The nanobody covers a patch of an ArsR family transcriptional regulator where nonpolar side chains on strands lie beside a loop rich in aspartate and arginine, with helices at the edges.

Target sequence: MRDLLTLLPETRKRVLRYLCSCRDDDRPRTIQHISKEAKLSFSTVKKIILRELAPKGYVKVYEIGRVKIIVPTEKLKEVCEVLETEQAQ

Starting binder sequence: QVQLQESGGGLVQAGGSLRLSCAASGYTGPIYIMGWYRQAPGKEREFVAAIFSSGYTNYADSVKGRFTISRDNAKNTVYLQMNSLKPEDTAVYYCAAFRQARFRLTMYWGQGTQVTVSS

This is the structural model for those sequences.
């Protein structure tokens, strides 16, 4: 797990770090909000969420009209622990 | 527990206007997303509009330009201004509140208010 996470592109790490920073916060996360906070384009974040994180079970995606709400799952917890340790260094 | 109470439904002629209100109670803290859904007889409940506490809004294509969602954070109330009403808008309108918990999104529903648009 740790070795694989250190090889991730920085774009994926930015998205994951943001999701980890707010997993105990009840504020909803949209692709637009994640894009703003991770400083990545909307299309980049959409691809990472919908093509990578959601299919692997790290997030659930809920739809409210055309807006997607991104909710971390418990599977993300182990990833968050690794990333938070890396951040503290 | 979030409790939602709709008001403002009724009978109106096509081309007319109505304003729906929904008051939230029984919750301490912000409700970040509120919205409106509707259900016509024999059809599935469908999305109408939503508003985030940030002020961001989104609408179903069928109502865009005719309906406006707004909120009054001081009163914990969401509104739906419905203009240029059509017979196709006839439905029970449900207020919804969305609360994100740690690993899930929970939806709370009002009891609904009838809107009938006559031709």
């Amino acid at each position: 797990m740790r070795d694989l996470l250190t090889l991730l592109p920085e774009t994926r790490k930015r998205v994951l770090r943001y999701l980890c920073s707010c997993r105990d916060d009840d504020r909803p996360r949209t692709i637009q909000h994640i894009s703003k906070e991770a400083k990545l384009s909307f299309s980049t974040v959409k691809k990472i969420i919908l093509r990578e994180l959601a299919p692997k079970g790290y997030v659930k995606v809920y739809e409210i009209g055309r807006v997607k709400i991104i909710v971390p799952t418990e599977k993300l917890k182990e990833v968050c622990e690794v990333l938070e340790t890396e951040q503290a260094q | 527990q979030v409790q939602l109470q709709e008001s403002g439904g009724g009978l109106v002629q096509a081309g007319g206007s109505l304003r729906l209100s929904c008051a939230a109670s029984g919750y301490t803290g912000p409700i970040y997303i509120m919205g409106w859904y509707r259900q016509a007889p024999g059809k599935e409940r469908e999305f109408v509009a939503a508003i985030f506490s940030s002020g961001y809004t989104n609408y179903a294509d069928s109502v865009k330009g005719r309906f406006t969602i707004s909120r009054d954070n001081a009163k914990n109330t969401v509104y739906l201004q419905m203009n240029s009403l059509k017979p196709e808008d006839t439905a029970v309108y449900y207020c919804a509140a969305f609360r994100q918990a740690r690993f899930r999104l929970t939806m709370y529903w009002g009891q609904g208010t009838q809107v009938t648009v006559s031709s």

Numbering is sequential along each chain and follows no antibody scheme. At the start, binder residues I33, F47 and F98 gather around the target's I64, while binder Y32, Q100 and R102 meet its charged loop, R23 to T30. All structures and binding outcomes here are computed, not measured. Each variant is built from, and compared with, the best design so far, called the incumbent.

## Variant 1: R102E

R102E reverses the charge of a CDR3 arginine that forms a salt bridge with target D24 and lies near target K77. Predicted affinity holds, and the starting design remains the incumbent. E102 only grazes the target's R23 and D24. Losing the attraction to D24 may be offset by removing the repulsion from K77.

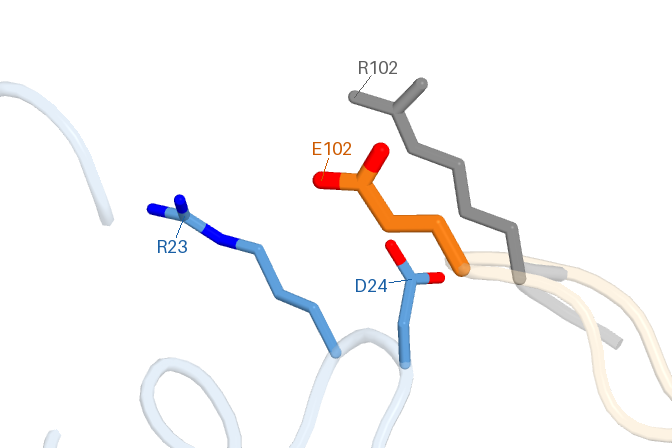
R102E beside target R23 and D24, with the old side chain gray, the new one orange and target residues blue. These views use one predicted model apiece and draw its polar contacts as dashes; the discussion ignores those that don't recur across predictions.

## Variant 2: Q100H+L105M

In CDR3, Q100 rests against target D26 and V71, and L105 against target Y62. With Q100H+L105M in place, the target is predicted to be engaged about as well as by the incumbent, which stays. H100 meets target D25 and hydrogen-bonds to R29, while M105 extends to target I69 and V71. Binder I33 and Y56 lose target P28 and V67, respectively, so gains and losses may cancel.

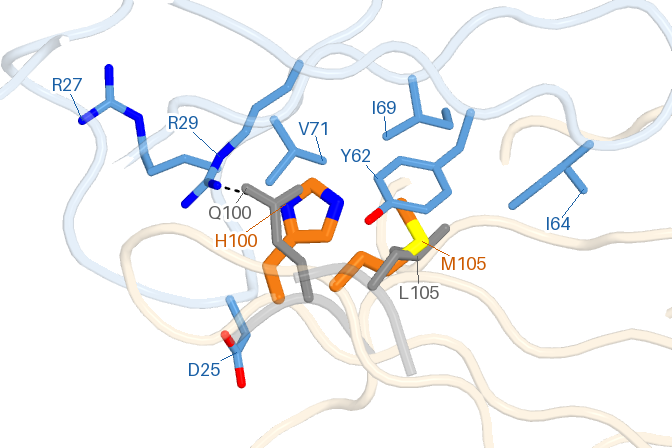
Q100H+L105M with target D25, R29, Y62, I69 and V71.

## Variant 3: Y56T+F103L

Y56T+F103L removes two aromatic rings, one in CDR2 lying on target V67 and one in CDR3 lying on target T73 and E74. Modelled affinity matches the incumbent's, and neither change is kept. T56 makes no lasting contact, while L103 covers the old site plus target P72. Neither ring appears essential in this background.

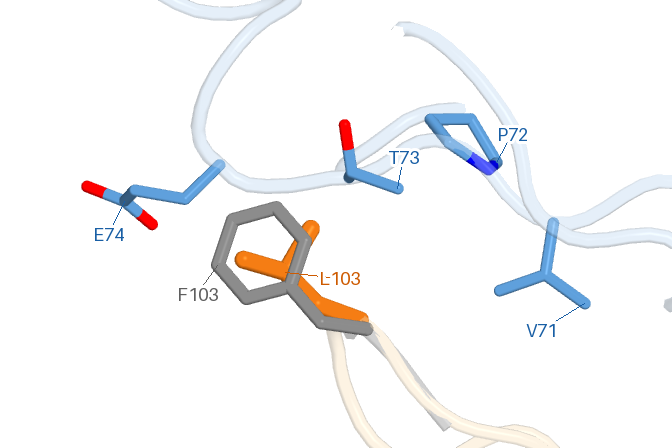
F103L with target V71, P72, T73 and E74.

## Variant 4: A50Y+Q100W

A50Y enlarges a CDR2 alanine that just brushes target I64, and Q100W enlarges the glutamine beside target D26 and V71. As a result of the pair, predicted affinity decreases, and the incumbent stays. The binder cannot be placed reliably on the target, so there are no new contacts to interpret. Crowding by either large ring is plausible but unproven.

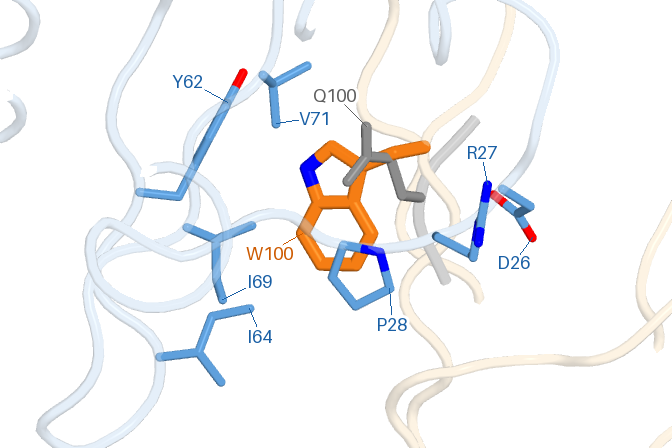
Q100W with target D26, R27, P28, Y62 and V71.

## Variant 5: Y32R+N58F

Y32 in CDR1 lies along target D26, R27 and P28, and N58 in CDR2 touches target V67. With Y32R+N58F in place, computed binding is level with the incumbent's, and the pair is set aside. R32 stays on the loop, hydrogen-bonding to the backbone of target D25, and F58 spans target I64 and V67. The phenyl ring suits those nonpolar residues, but binder I33, Y56 and Q100 give up some packing, perhaps balancing the gains.

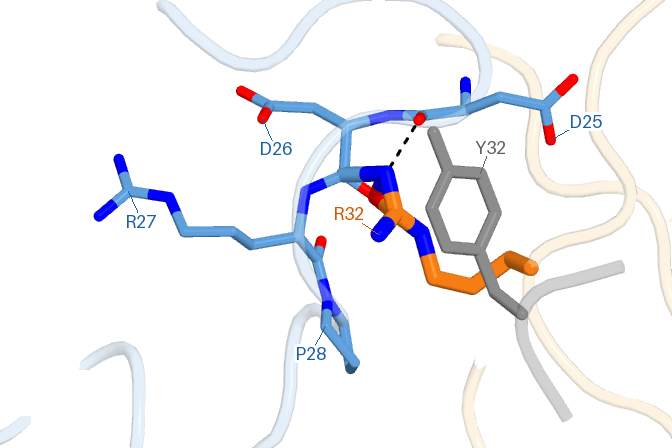
Y32R with target D25, D26, R27 and P28.

## Variant 6: Q100H

Q100H alone replaces the glutamine that touches target D26 and V71. Expected affinity is about equal to that of the incumbent, which is retained. The histidine again meets target D25 and hydrogen-bonds to R29, while the binder's CDR1 loses packing on target R27 and P28. This looks like an exchange between comparable ways of holding the loop.

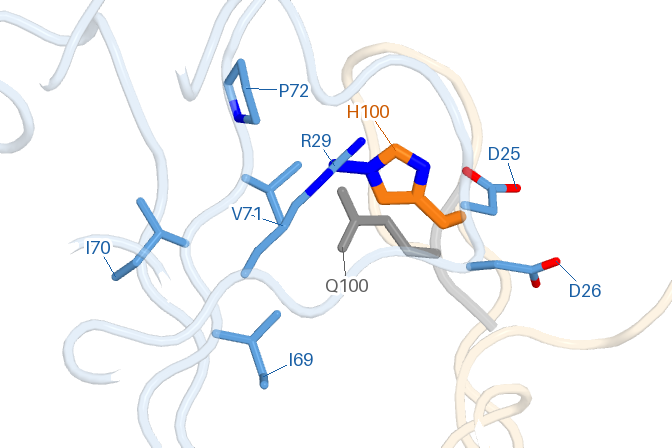
Q100H with target D25, D26, R29 and V71.

## Variant 7: F52L+N58F

Both changes lie in CDR2, where F52 covers target T30 and I69, and N58 touches target V67. After F52L+N58F, predicted affinity holds, and neither is carried forward. The binder shifts its pose, L52 has no stable partner, and F58 again spans target I64 and V67. That packing and new hydrogen bonds from binder R102 to target C20 and D24 may compensate for the missing ring.

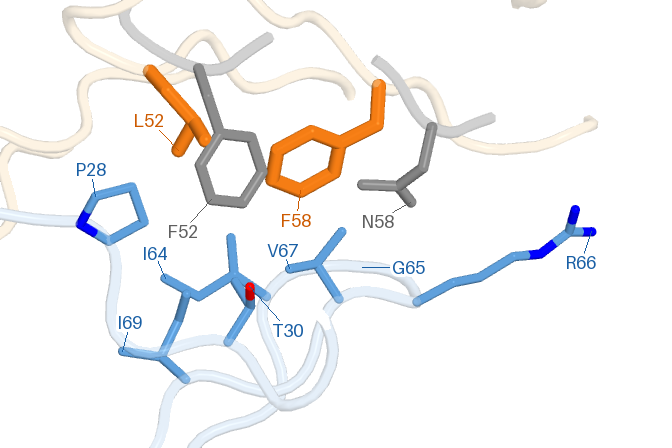
F52L+N58F with target T30, I64, V67 and I69.

## Variant 8: F103R+R104E

In CDR3, F103 lies on target T73 and E74, while R104 scarcely reaches target Y62 and V71. With F103R+R104E in place, the target is predicted to be engaged better, and this variant becomes the incumbent.

R103 keeps the old packing, forms salt bridges with target D24 and E74, and hydrogen-bonds to the backbone of target R23, despite that residue's like charge. E104 pairs with target K60 and hydrogen-bonds to Y62. Each new side chain finds an opposite charge, which probably explains the gain, although their shares cannot be separated.

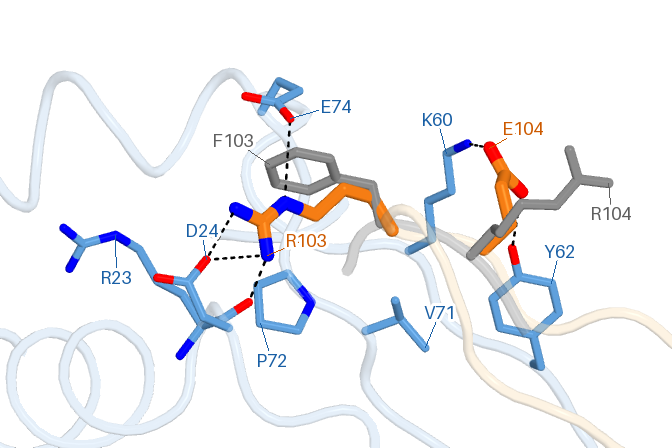
F103R+R104E with target R23, D24, K60, Y62 and E74.

## Variant 9: I33L+Y59F

I33L alters a CDR1 residue nestled against target P28, I64 and I69, and Y59F alters a CDR2 residue with no regular target partner. Computed affinity falls far below the incumbent's, and both are discarded. L33 retains only target I64, F59 skims target R66, and binder Y56 and Q100 lose packing. Moving the branch point of residue 33 may spoil a close fit, though an effect of the lost hydroxyl at 59 cannot be excluded.

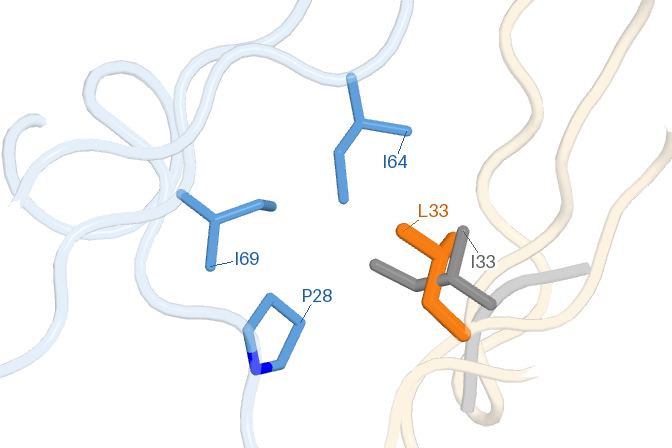
I33L with target P28, I64 and I69.

## Variant 10: M107I

M107 in CDR3 has no sustained contact with the target. As a result of M107I, predicted affinity increases, and the change joins the incumbent. I107 also stays clear of the target, so contacts do not explain the result. One possibility is that the stiffer, beta-branched side chain steadies the base of CDR3.

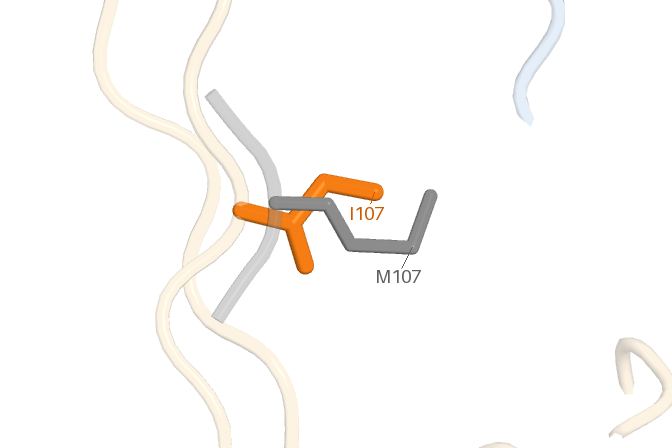
M107I, with no target residue near enough to be drawn.

## Variant 11: L105M

Binder L105 now lies against target Y62 and I69, and its backbone hydrogen-bonds to Y62. With L105M in place, modelled binding is weaker than the incumbent's, so leucine stays. M105 keeps the same contacts, while binder Q100 loses target P28 and R103 gains target P72. Methionine may fit this arrangement of CDR3 less snugly, but it is tolerated in variant 2, so any penalty seems to depend on the surroundings.

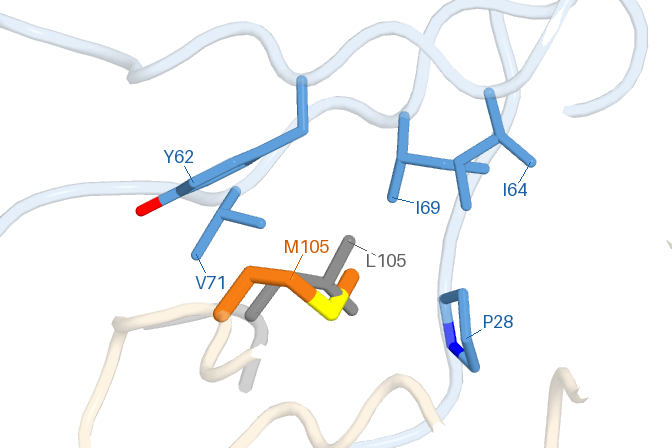
L105M with target Y62, I64, I69 and V71.

## Variant 12: Y32R+F98Y

Y32R replaces the tyrosine lying on target R27 and P28, and F98Y adds a hydroxyl to the CDR3 ring on target I64. Predicted affinity decreases relative to the incumbent, and the pair is dropped. R32 gains a salt bridge with target D26 but sits near the positive R27, while Y98 still touches I64. Either that repulsion or a polar group in a nonpolar site could be responsible.

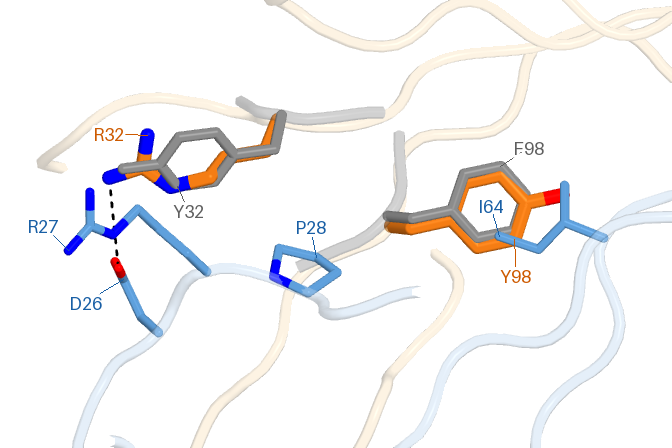
Y32R+F98Y with target D26, R27, P28 and I64.

## Variant 13: Y32R+L105M

Y32R+L105M changes the tyrosine on target R27 and P28 together with the leucine on target Y62 and I69. As a result, expected affinity decreases, and the incumbent stands. R32 makes a salt bridge and a backbone hydrogen bond with target D26, and M105 preserves the leucine's contacts, but binder F52 and Q100 lose target T30 and P28, respectively. Since L105M alone is unfavorable here, the decline need not come from the arginine.

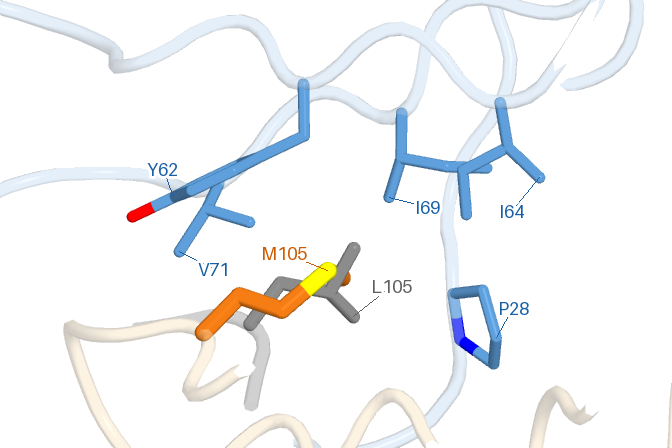
L105M with target P28, Y62, I69 and V71.

## Variant 14: R103K

Binder R103 forms salt bridges with target D24 and E74 while resting on T73 and E74. With R103K in place, the target is predicted to be engaged as well as by the incumbent, which keeps its arginine. Lysine gives up the bridge to E74 but preserves the one to D24, the packing and the hydrogen bond to target R23's backbone. A long, positive side chain of either kind appears to serve.

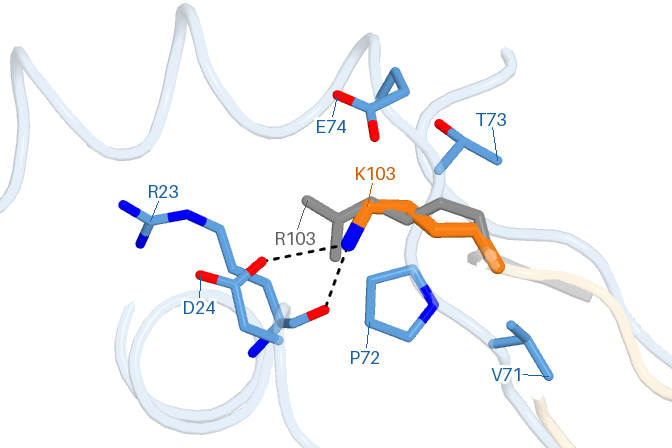
R103K with target R23, D24, T73 and E74.

## Variant 15: N58I+F98M

N58I removes an asparagine that now hydrogen-bonds to the backbone of target I64 and touches V67, and F98M removes the ring resting on I64. Modelled affinity drops sharply relative to the incumbent, and neither is kept. I58 still touches V67 and M98 still touches I64, but isoleucine cannot make the side-chain hydrogen bond. Losing that bond, the broad aromatic face at 98, or both may account for the drop.

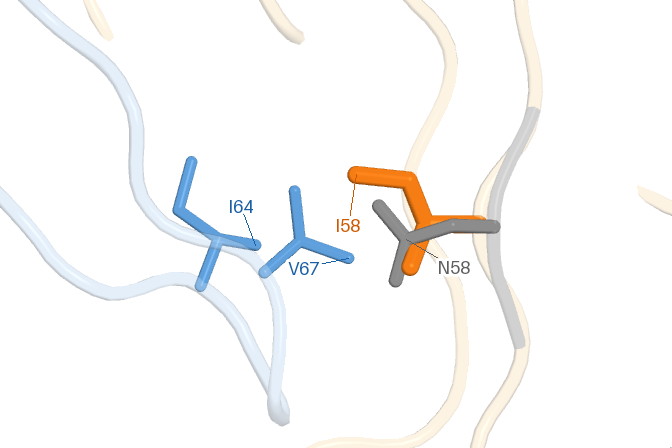
N58I with target I64 and V67, the old binder laid onto the new pose.

## Variant 16: N58F+F98W

N58F+F98W alters the same asparagine, beside target I64 and V67, and the same phenylalanine, on I64. As a result of these changes, predicted affinity increases, and both enter the incumbent.

F58 trades the hydrogen bond for packing across I64 and V67, and W98 sets a larger ring on I64. Binder Y32 now hydrogen-bonds to the backbone of target R27 and R29, although CDR1 loses its packing on target P28. Fuller aromatic cover of the nonpolar patch is a likely reason for the gain. Neither change is tested alone, and N58F with other partners brings no net benefit in variants 5 and 7, so the credit belongs to the pair.

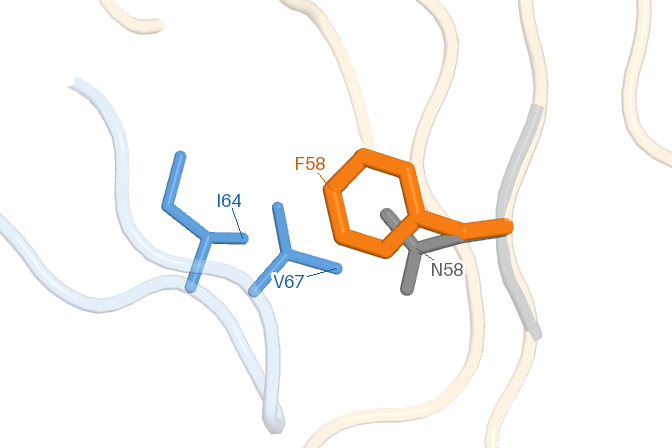
N58F with target I64 and V67, the old binder superimposed on the new pose.

## Variant 17: Y32L

Binder Y32 lies on target D26 and hydrogen-bonds to the backbone of R27 and R29. With Y32L in place, the target is predicted to be engaged far worse, so tyrosine stays. L32 still touches D26, but the hydrogen bonds are gone. This single change suggests that nonpolar bulk is not enough here, and that the tyrosine's reach and hydroxyl help secure the target loop.

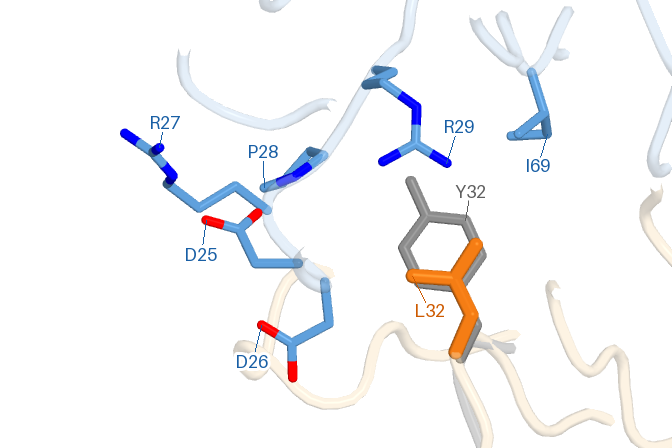
Y32L with target D26, R27, P28 and R29.

## Variant 18: F58L+R103V

F58L replaces the ring on target I64 and V67, and R103V removes the arginine paired with target D24 and E74. Computed affinity is much lower than that of the incumbent, which remains. L58 reaches only V67, and V103 touches target T73 and E74 without salt bridges or a hydrogen bond. The lost charge is a plausible cause, given that lysine is tolerated, but reduced cover of I64 may also contribute.

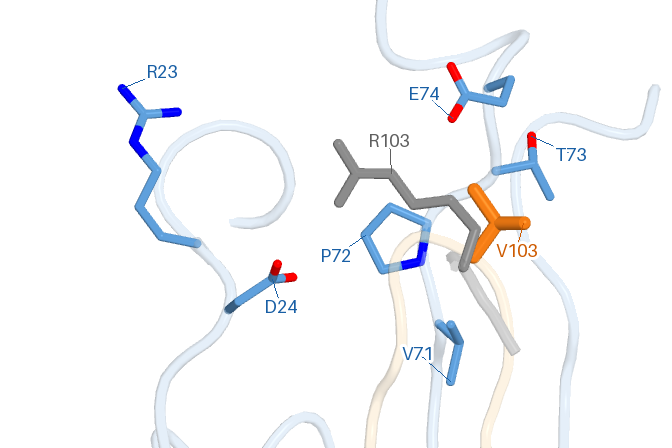
R103V with target R23, D24, T73 and E74.

## Variant 19: Y32R+A50G

Y32R replaces the tyrosine bonded to the backbone of target R27 and R29, and A50G removes a methyl group at the fringe of target I64. As a result, predicted affinity decreases steeply, and the pair is rejected. R32 forms a salt bridge with target D26 but lacks the backbone bonds, and G50 has no lasting contact. Binder Y56 and Q100 also lose hydrogen bonds to target Q32 and R29, respectively. The salt bridge may be a poor substitute for this network, and glycine may loosen CDR2.

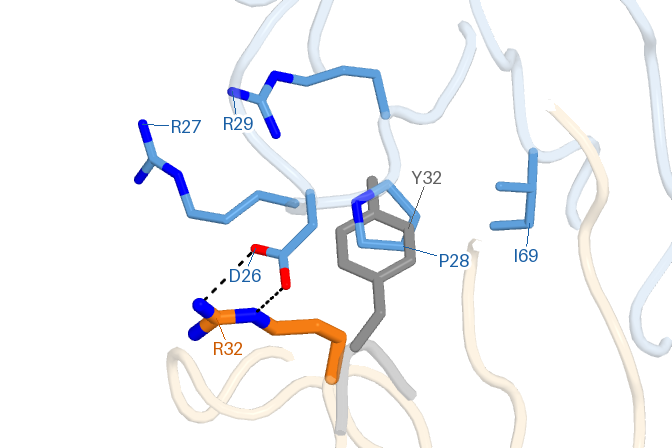
Y32R with target D26, R27, P28 and R29.

## What this target wants from a binder

The best design overall is variant 16, which carries N58F+F98W+F103R+R104E+M107I. It has a confidently modelled interface and is predicted to bind far better than the starting design.

Final binder sequence: QVQLQESGGGLVQAGGSLRLSCAASGYTGPIYIMGWYRQAPGKEREFVAAIFSSGYTFYADSVKGRFTISRDNAKNTVYLQMNSLKPEDTAVYYCAAWRQARRELTIYWGQGTQVTVSS

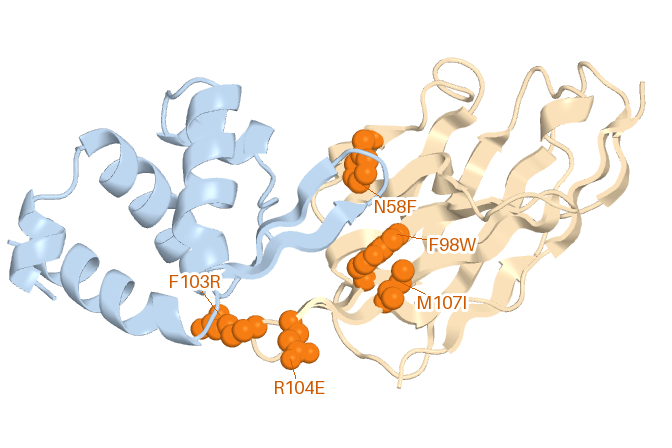
The whole final complex, with the target pale blue, the binder pale orange and side chains that differ from the start as orange spheres.

Over the target's nonpolar I64, V67 and I69, the predictions favor broad, closely fitted packing: binder F58 and W98 as a pair, alongside I33, F47, F52 and L105. Around that patch they favor complementary charges, with arginine or lysine at binder position 103 near target D24 and E74, and glutamate at 104 facing target K60. Binder D61 pairs with target R66 in both the starting and final designs. On the charged loop they favor tyrosine at binder position 32, which can hydrogen-bond to the backbone. Isoleucine is preferred to methionine at 107, despite making no direct contact.

Binder positions 56, 100 and 102 tolerate threonine, histidine and glutamate, respectively, at least in the starting background. In the improved backgrounds, the predictions argue against leucine at 32 and methionine at 105, each tested alone. They also disfavor the paired changes that add bulk at 50 and 100, reshape 33 along with 59, put aliphatic residues at 58 and 98, or shrink 58 while removing the charge at 103. No variant with arginine at 32 improves predicted binding, so a new salt bridge should always be weighed against the packing and hydrogen bonds it displaces.